# Reading a minibinder interface on a DUF3168 protein

The surface that the binder covers is mostly helical. Leucines, alanines and an isoleucine lie among small polar side chains and glutamates, with proline-containing loops at the border. It belongs to a DUF3168 domain-containing protein from Accumulibacter sp., and the sequence used here may be just one domain of that protein.

Target sequence: MATFDDPVALFDDPREWFDGGVAGLLQDVLAPLAPLAVGGLWNLRAAQNTPAPYIVWQRIVAVVNNSTTGASNLQNVRVQIDAYAPDALTAATLGESIQIAMAESAINNVCLSAQDFFEDDTHLYRVSQDFSLWLT

The binder is a helical miniprotein of 90 residues.

Starting binder sequence: SFDFLFGLSDERVEELIYRAAEGRGGRKSKRLSRRRADRIVRLSRAMRREIRENPDDKIARANYEQLMIPLLRVYFGAKNPDELRRAIEQ

Computed backbone of the complex, before any changes:
Amino acid sequence: MATFDDPVALFDDPREWFDGGVAGLLQDVLAPLAPLAVGGLWNLRAAQNTPAPYIVWQRIVAVVNNSTTGASNLQNVRVQIDAYAPDALTAATLGESIQIAMAESAINNVCLSAQDFFEDDTHLYRVSQDFSLWLT
Amino acid sequence: SFDFLFGLSDERVEELIYRAAEGRGGRKSKRLSRRRADRIVRLSRAMRREIRENPDDKIARANYEQLMIPLLRVYFGAKNPDELRRAIEQ
Repeated sequence: MATFDDPVALFDDPREWFDGGVAGLLQDVLAPLAPLAVGGLWNLRAAQNTPAPYIVWQRIVAVVNNSTTGASNLQNVRVQIDAYAPDALTAATLGESIQIAMAESAINNVCLSAQDFFEDDTHLYRVSQDFSLWLT
Repeated sequence: SFDFLFGLSDERVEELIYRAAEGRGGRKSKRLSRRRADRIVRLSRAMRREIRENPDDKIARANYEQLMIPLLRVYFGAKNPDELRRAIEQ
């Protein structure tokens, strides 16, 4: 694709990628989700006319975790990962595929919640899942 | 190739999903909750029916593979079709 927007491929400087903060680490951790959907993986919002199904993730800024152990070696981050699809079966299937892929991740994580929505504007089904990750 | 998945009966596939829930898939630290297993079984039935009714629908087949192949990889520890075939024959 000559003019394809690919948020996983936005970085072209390896030093910035490796020196990047939490956002860079999240992109590395979540990159394996991209092939689960033909429309790929997007941070915050998918490009206009992205083919469904697709996945959108975002970091949740308000993280409430007051752990006094392990804080020096671990950073707890919350992310929302949304599966968008043109029908309910595909959206639910993609949601389960995301949970399975996250279980395969080297980064300790847990799915905290899952909710089903229908987006009137786009006529897409959305399965929205919150994950807690422990980054090192 | 993971094409052998489509030759399995619905009953056999459901057995594999429930083995993952019981922790009998071979991965020590991985298991699938019973509630998730029940949900995945319902999804598998619906997806396999869709594929049988629409054999030319490559999207439905891809969606099923993207659910089942990672599930089997994560919960049975199989990295290729031969390892998986051996694991499920136990």

Every structure and binding outcome below is a computational prediction, not a measurement. Each mutant is built on the best design so far, called the incumbent, and is compared with it. Substitutions always refer to the binder.

## The patch at target L89 and T93, and the binder's framework

The first mutant carries M47L, and its complex with the target is predicted to be far tighter than that of the starting design. The starting design has no reliable docked position, so there are no old contacts to compare. In the mutant, L47 on binder helix 3 rests against target L89 and T93. Leucine is about as hydrophobic as methionine but is branched and less flexible, and it plausibly offers this patch a better-defined shape. M47L is carried forward.

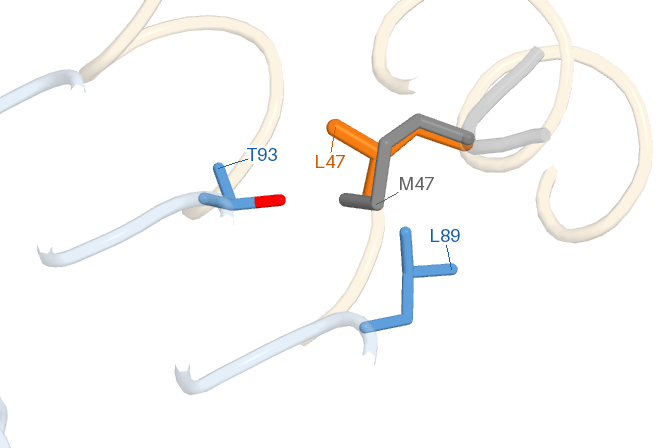
M47L beside target L89 and T93, with the old side chain in gray, the new one in orange and target residues in blue. Here and below, any dashes link polar atoms that lie close in one sampled model; the text counts only contacts that most of the models share.

With A62T and L84A together, predicted binding improves greatly over the incumbent. Position 62 lies on binder helix 4 and position 84 on helix 5, and neither keeps a steady hold on the target before or after the change. The contacts therefore do not explain the gain. An effect on the binder's own packing is possible, but we cannot assign it to either substitution. Both join the incumbent.

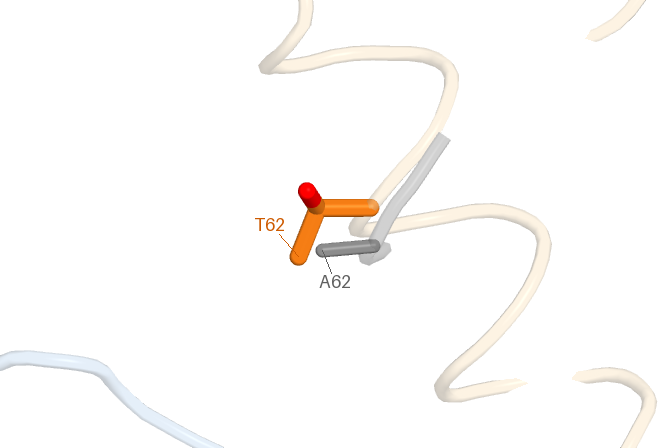
A62T, with no target residue near enough to be drawn.

## Around target E96 and the flanks of the site

Swap in R36F and L43Y, and the binder is expected to be much weaker. In the incumbent, binder R36 on helix 3 forms a salt bridge with target E96, and both hydrogen-bonds to and lies against target Q99. Binder L43, on the same helix, packs against target A92 and E96. The mutant cannot be placed on the target with confidence. Phenylalanine supplies neither charge nor a hydrogen bond, and tyrosine needs more room than leucine, so either could be responsible. The pair is discarded.

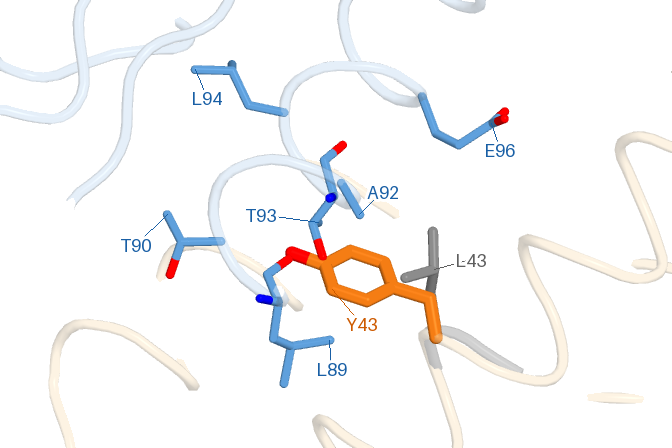
L43Y, with the mutant laid onto the earlier design's pose, near target L89, A92, T93 and E96.

The next mutant combines E50I with Q66K, and the prediction is strongly destabilizing for binding. Binder E50 on helix 3 only grazes target L89. Binder Q66 on helix 4 is more involved: it hydrogen-bonds to the backbone of target P35, leans on target L36, and uses its own backbone to bond with target S97. No dependable docking survives the change. Lysine may be a poor substitute for an amide in this spot, though E50I could also contribute. Neither is kept.

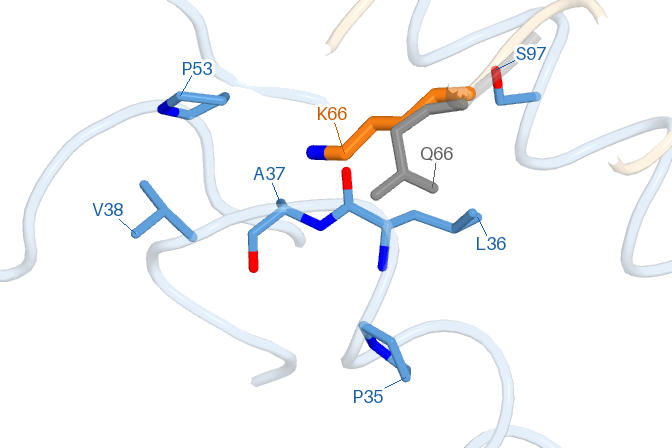
Q66K, with the mutant superimposed on the earlier design's pose, near target P35, L36 and S97.

The binder bearing R39H and I59Y is predicted to engage the target far less tightly than the incumbent does. Binder R39 on helix 3 makes another salt bridge to target E96, while I59 on helix 4 just brushes target T90. The mutant's placement is uncertain. Histidine is shorter than arginine and mostly uncharged at neutral pH, so a lost salt bridge is a reasonable explanation, with the bulk of Y59 as an alternative. The incumbent stands.

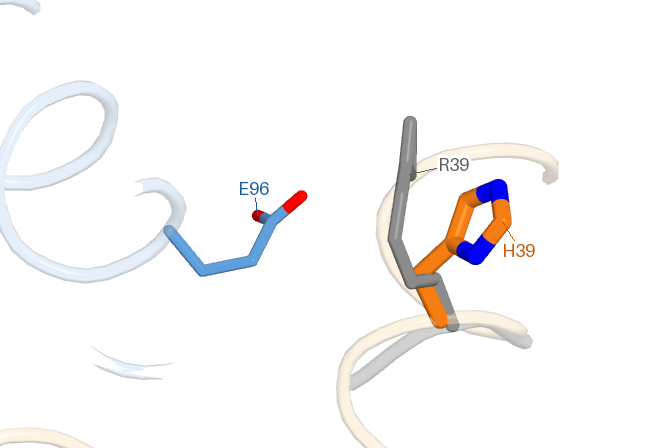
R39H, with the mutant laid onto the earlier design's pose, beside target E96.

The complex formed with E50D and R73A is computed to be much looser than the incumbent's. E50D keeps the charge and shortens a side chain that hardly reaches target L89. R73A removes a helix 4 arginine that both lies along target E104 and pairs with its charge. The mutant has no well-defined bound position. The chemistry makes R73A the likelier cause, but this mutant cannot separate the two, and both are dropped.

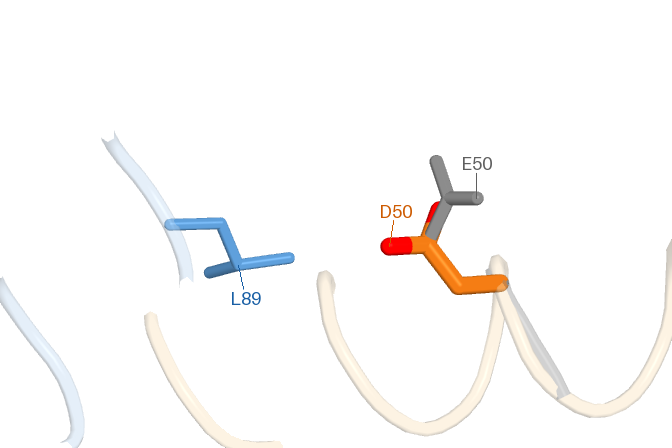
E50D, with the mutant superimposed on the earlier design's pose, near target L89.

For L43Y alone, predicted binding deteriorates sharply. Here the binder still docks: Y43 touches target A92 and E96, as the leucine does, and also reaches target L89. Touching more of the target is not the same as fitting it better. The large ring, with its polar hydroxyl, may sit awkwardly where a compact aliphatic side chain lies comfortably. This substitution is enough to do serious harm without R36F, and L43 stays.

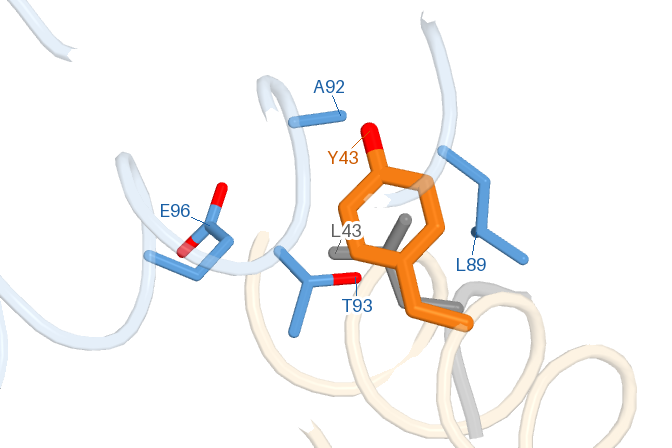
L43Y among target L89, A92, T93 and E96.

Put in R36Y by itself and the model gives a far weaker binder, one with no reliable docking. Tyrosine can donate a hydrogen bond, but it has no positive charge for target E96, and its rigid ring cannot follow the arginine's path along target Q99. Polarity alone seems insufficient at this position. R36 is retained.

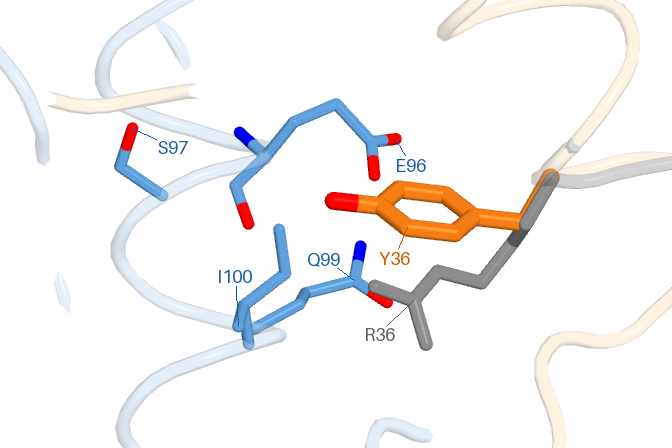
R36Y, with the mutant laid onto the earlier design's pose, near target E96, Q99 and I100.

## Along the target helix from E96 to E104

The pairing of K30R and L71F is predicted to be roughly neutral for binding. Binder K30, in a loop, hydrogen-bonds to the backbone of target A103, and arginine makes the same bond. At position 71 on helix 4, leucine and phenylalanine both only skim target I100. Elsewhere, binder L43 picks up contact with target T93, to no evident benefit. A conserved bond and a marginal contact fit the unchanged outcome, and the incumbent keeps its place.

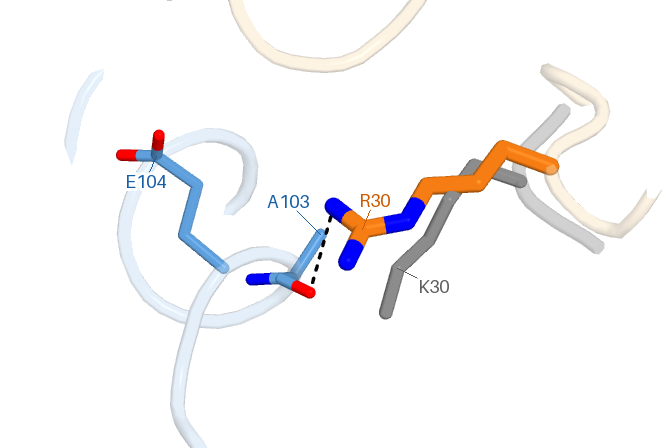
K30R beside target A103 and E104.

The binder with R36W is expected to hold the target far less tightly than the incumbent does. The arginine's links to target E96 and Q99 give way to a complex with no trustworthy arrangement. Tryptophan offers a broad surface and an NH donor but, like tyrosine, no charge. We can infer that aromatic bulk does not replace a flexible cation here. The mutant is set aside.

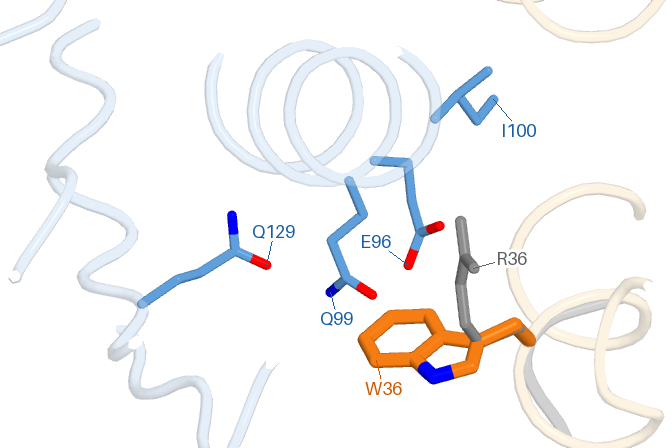
R36W, with the mutant superimposed on the earlier design's pose, near target E96, Q99 and I100.

R39E yields a complex predicted to be far weaker than the incumbent's. The salt bridge to target E96 is no longer possible, and the binder does not settle into a clear position. A glutamate here would face another carboxylate, probably turning attraction into repulsion. This single substitution shows that position 39 matters in the model, and it agrees with the earlier mutant containing R39H. R39 stays.

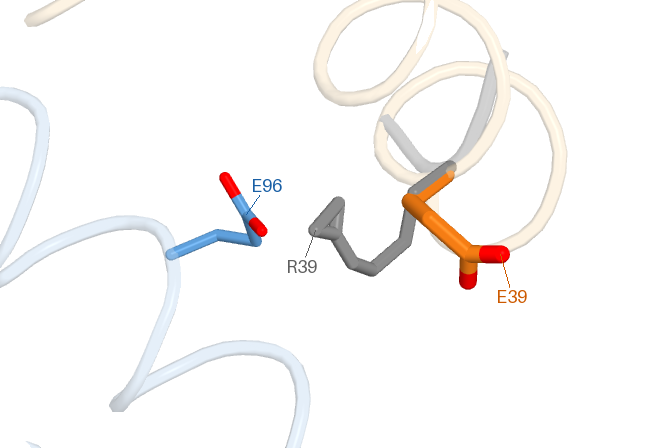
R39E, with the mutant laid onto the earlier design's pose, beside target E96.

With R73E and Y75F, computed binding falls steeply relative to the incumbent. Both positions are on binder helix 4, where R73 pairs with target E104 and Y75 rests on target I100. The mutant's docking is unresolved. R73E reverses a charge opposite an acid, whereas Y75F removes only a hydroxyl. The charge reversal is the natural suspect, although this pair does not isolate it. Neither substitution goes forward.

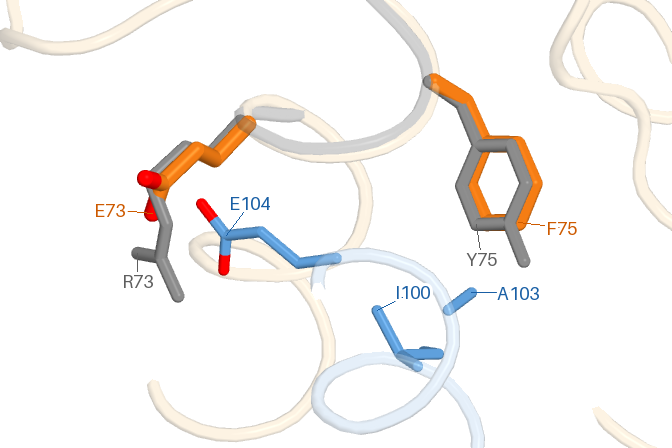
R73E and Y75F, with the mutant superimposed on the earlier design's pose, near target I100, A103 and E104.

## The edge at target L36 and the faces of binder helices 3 and 4

Introduce Q66N and the binder is predicted to become stronger. The glutamine hydrogen-bonds to the backbone of target P35, while the asparagine bonds to the backbone of target L36. Packing against target L36 and the bond from the binder's backbone to target S97 both persist. Asparagine keeps the amide on a side chain that is one carbon shorter, so it may reach the target backbone with better geometry and less loss of freedom. Q66N enters the incumbent.

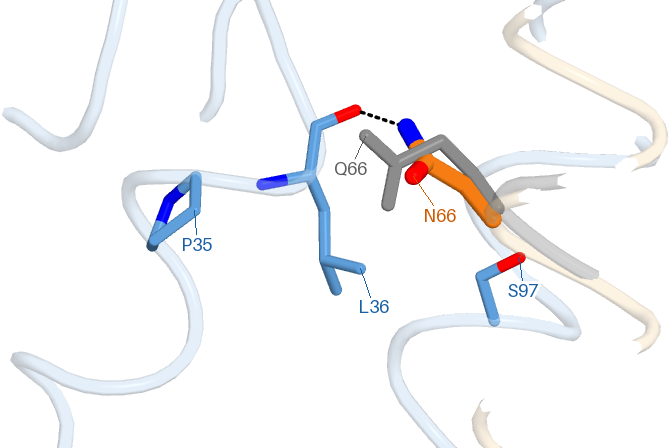
Q66N beside target P35, L36 and S97.

The combination of K30W and N66M is computed to destabilize binding severely. It replaces the lysine that bonds to the backbone of target A103 and the asparagine that bonds to the backbone of target L36, and no convincing complex emerges. Methionine cannot stand in for an amide donor, and tryptophan holds its donor on a large, rigid ring. Either loss might account for the result. Both substitutions are rejected.

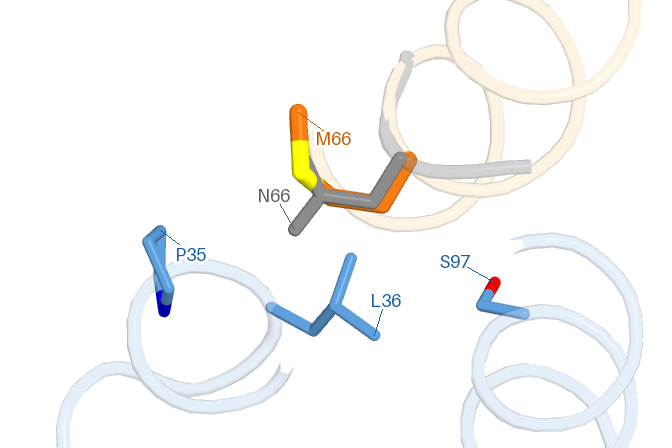
N66M near target P35, L36 and S97.

The binder carrying R36Y and L47I is modelled as engaging the target far more weakly than the incumbent does. In the incumbent, binder R36 holds target E96 and Q99, and L47 covers target L89 and T93. The mutant cannot be docked reliably. Since R36Y is already very damaging alone, we learn little about isoleucine at 47. The incumbent is unchanged.

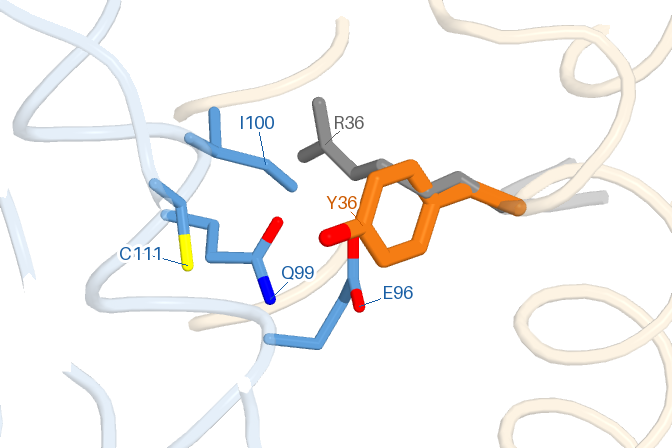
R36Y, with the mutant laid onto the earlier design's pose, near target E96, Q99 and I100.

With N63T and P70L, the complex is predicted to be tighter than the incumbent's. Both positions lie on binder helix 4. N63 hydrogen-bonds to target T90, whereas T63 packs against target T90 and T93. P70 scarcely meets target I100, whereas L70 nestles among target L36, S97 and A101. Leucine plausibly fills space that proline leaves open, and it restores a backbone NH that may steady the helix.

The rest of the interface adjusts as well. Binder I59 now packs against target P53 and T90, while binder L43 loses touch with target E96. Binder N66 gives up its packing on target L36 and its backbone bond to target S97, but keeps its hydrogen bond to the L36 backbone. The predicted gain belongs to the pair, and both substitutions are carried forward.

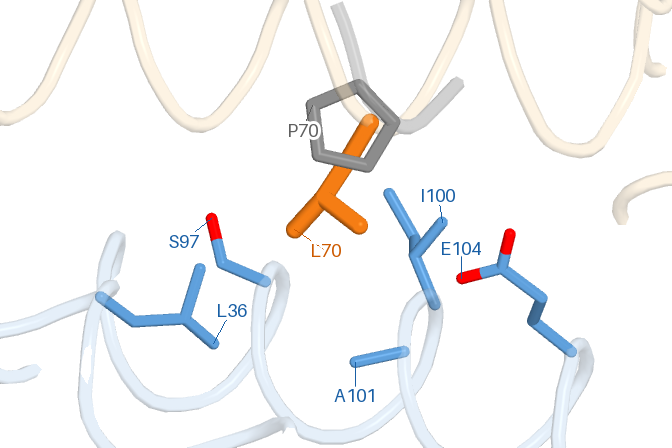
P70L among target L36, S97, I100, A101 and E104.

When R36Y and L47I are placed on this new incumbent, predicted binding again drops sharply. This time a docked complex is available to inspect. Binder I47 touches target L89 and T93, just as leucine does. Binder Y36 still lies against target Q99, but the hydrogen bond to Q99 and the salt bridge to target E96 are gone. This supports the inference that position 36 needs arginine's polar interactions, although a cost from L47I is not excluded. The pair is not kept.

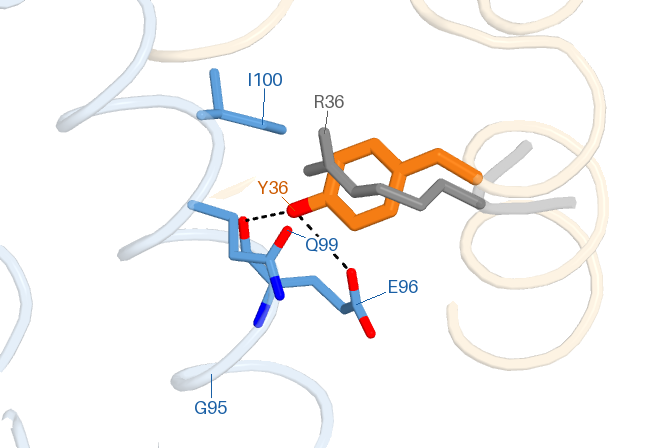
R36Y beside target E96, Q99 and I100.

Make Y75F alone and the binder is expected to bind about as well as the incumbent. Either ring packs against target I100, so the hydroxyl appears dispensable. This also points to R73E as the damaging member of the earlier pair, though the surrounding design has changed since then. With no clear gain, Y75 remains.

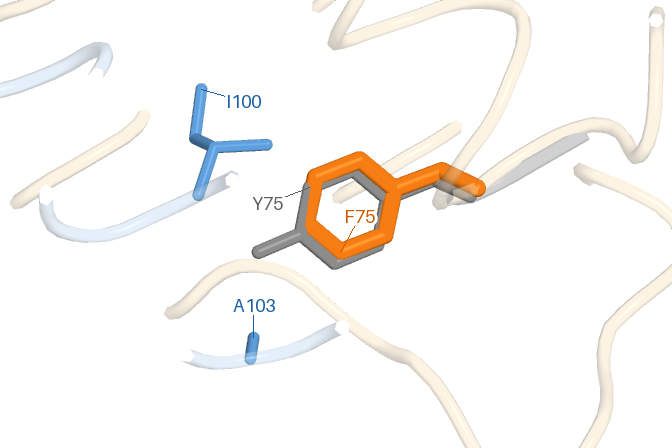
Y75F near target I100 and A103.

## The whole interface

The best design overall carries M47L, A62T, N63T, Q66N, P70L and L84A. It is predicted to bind far better than the starting design, and its interface is modelled with confidence.

Final binder sequence: SFDFLFGLSDERVEELIYRAAEGRGGRKSKRLSRRRADRIVRLSRALRREIRENPDDKIARTTYENLMILLLRVYFGAKNPDEARRAIEQ

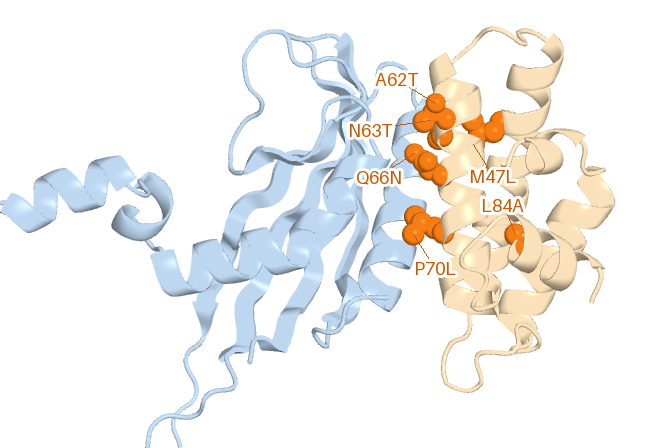
The whole final complex, with the target in pale blue, the binder in pale orange and the side chains that differ from the start as orange spheres.

The predictions favor positive charge opposite the target's glutamates. Binder R36 and R39 pair with target E96, and R36 also bonds to target Q99. Binder R73 pairs with target E104, although it is only ever changed alongside another position. At the edge, lysine or arginine at binder position 30 can reach the backbone of target A103.

Between these polar anchors, the models favor modestly sized, mostly aliphatic side chains. Binder L43 sits on target A92, L47 on target L89 and T93, T63 on target T90 and T93, and L70 on target L36, S97 and A101. Binder I40, A46, I59, L67 and V74 complete the packing. Position 66 does best with a short amide directed at the backbone of target L36, and position 75 accepts either tyrosine or phenylalanine against target I100. The T62 and A84 pair is worth keeping even though neither makes steady contact with the target.

The predictions argue against aromatic rings at binder position 36, tyrosine at 43 and an acid at 39. Less directly, they also argue against removing or reversing the charge at 73 and against replacing the amide at 66 with lysine or methionine.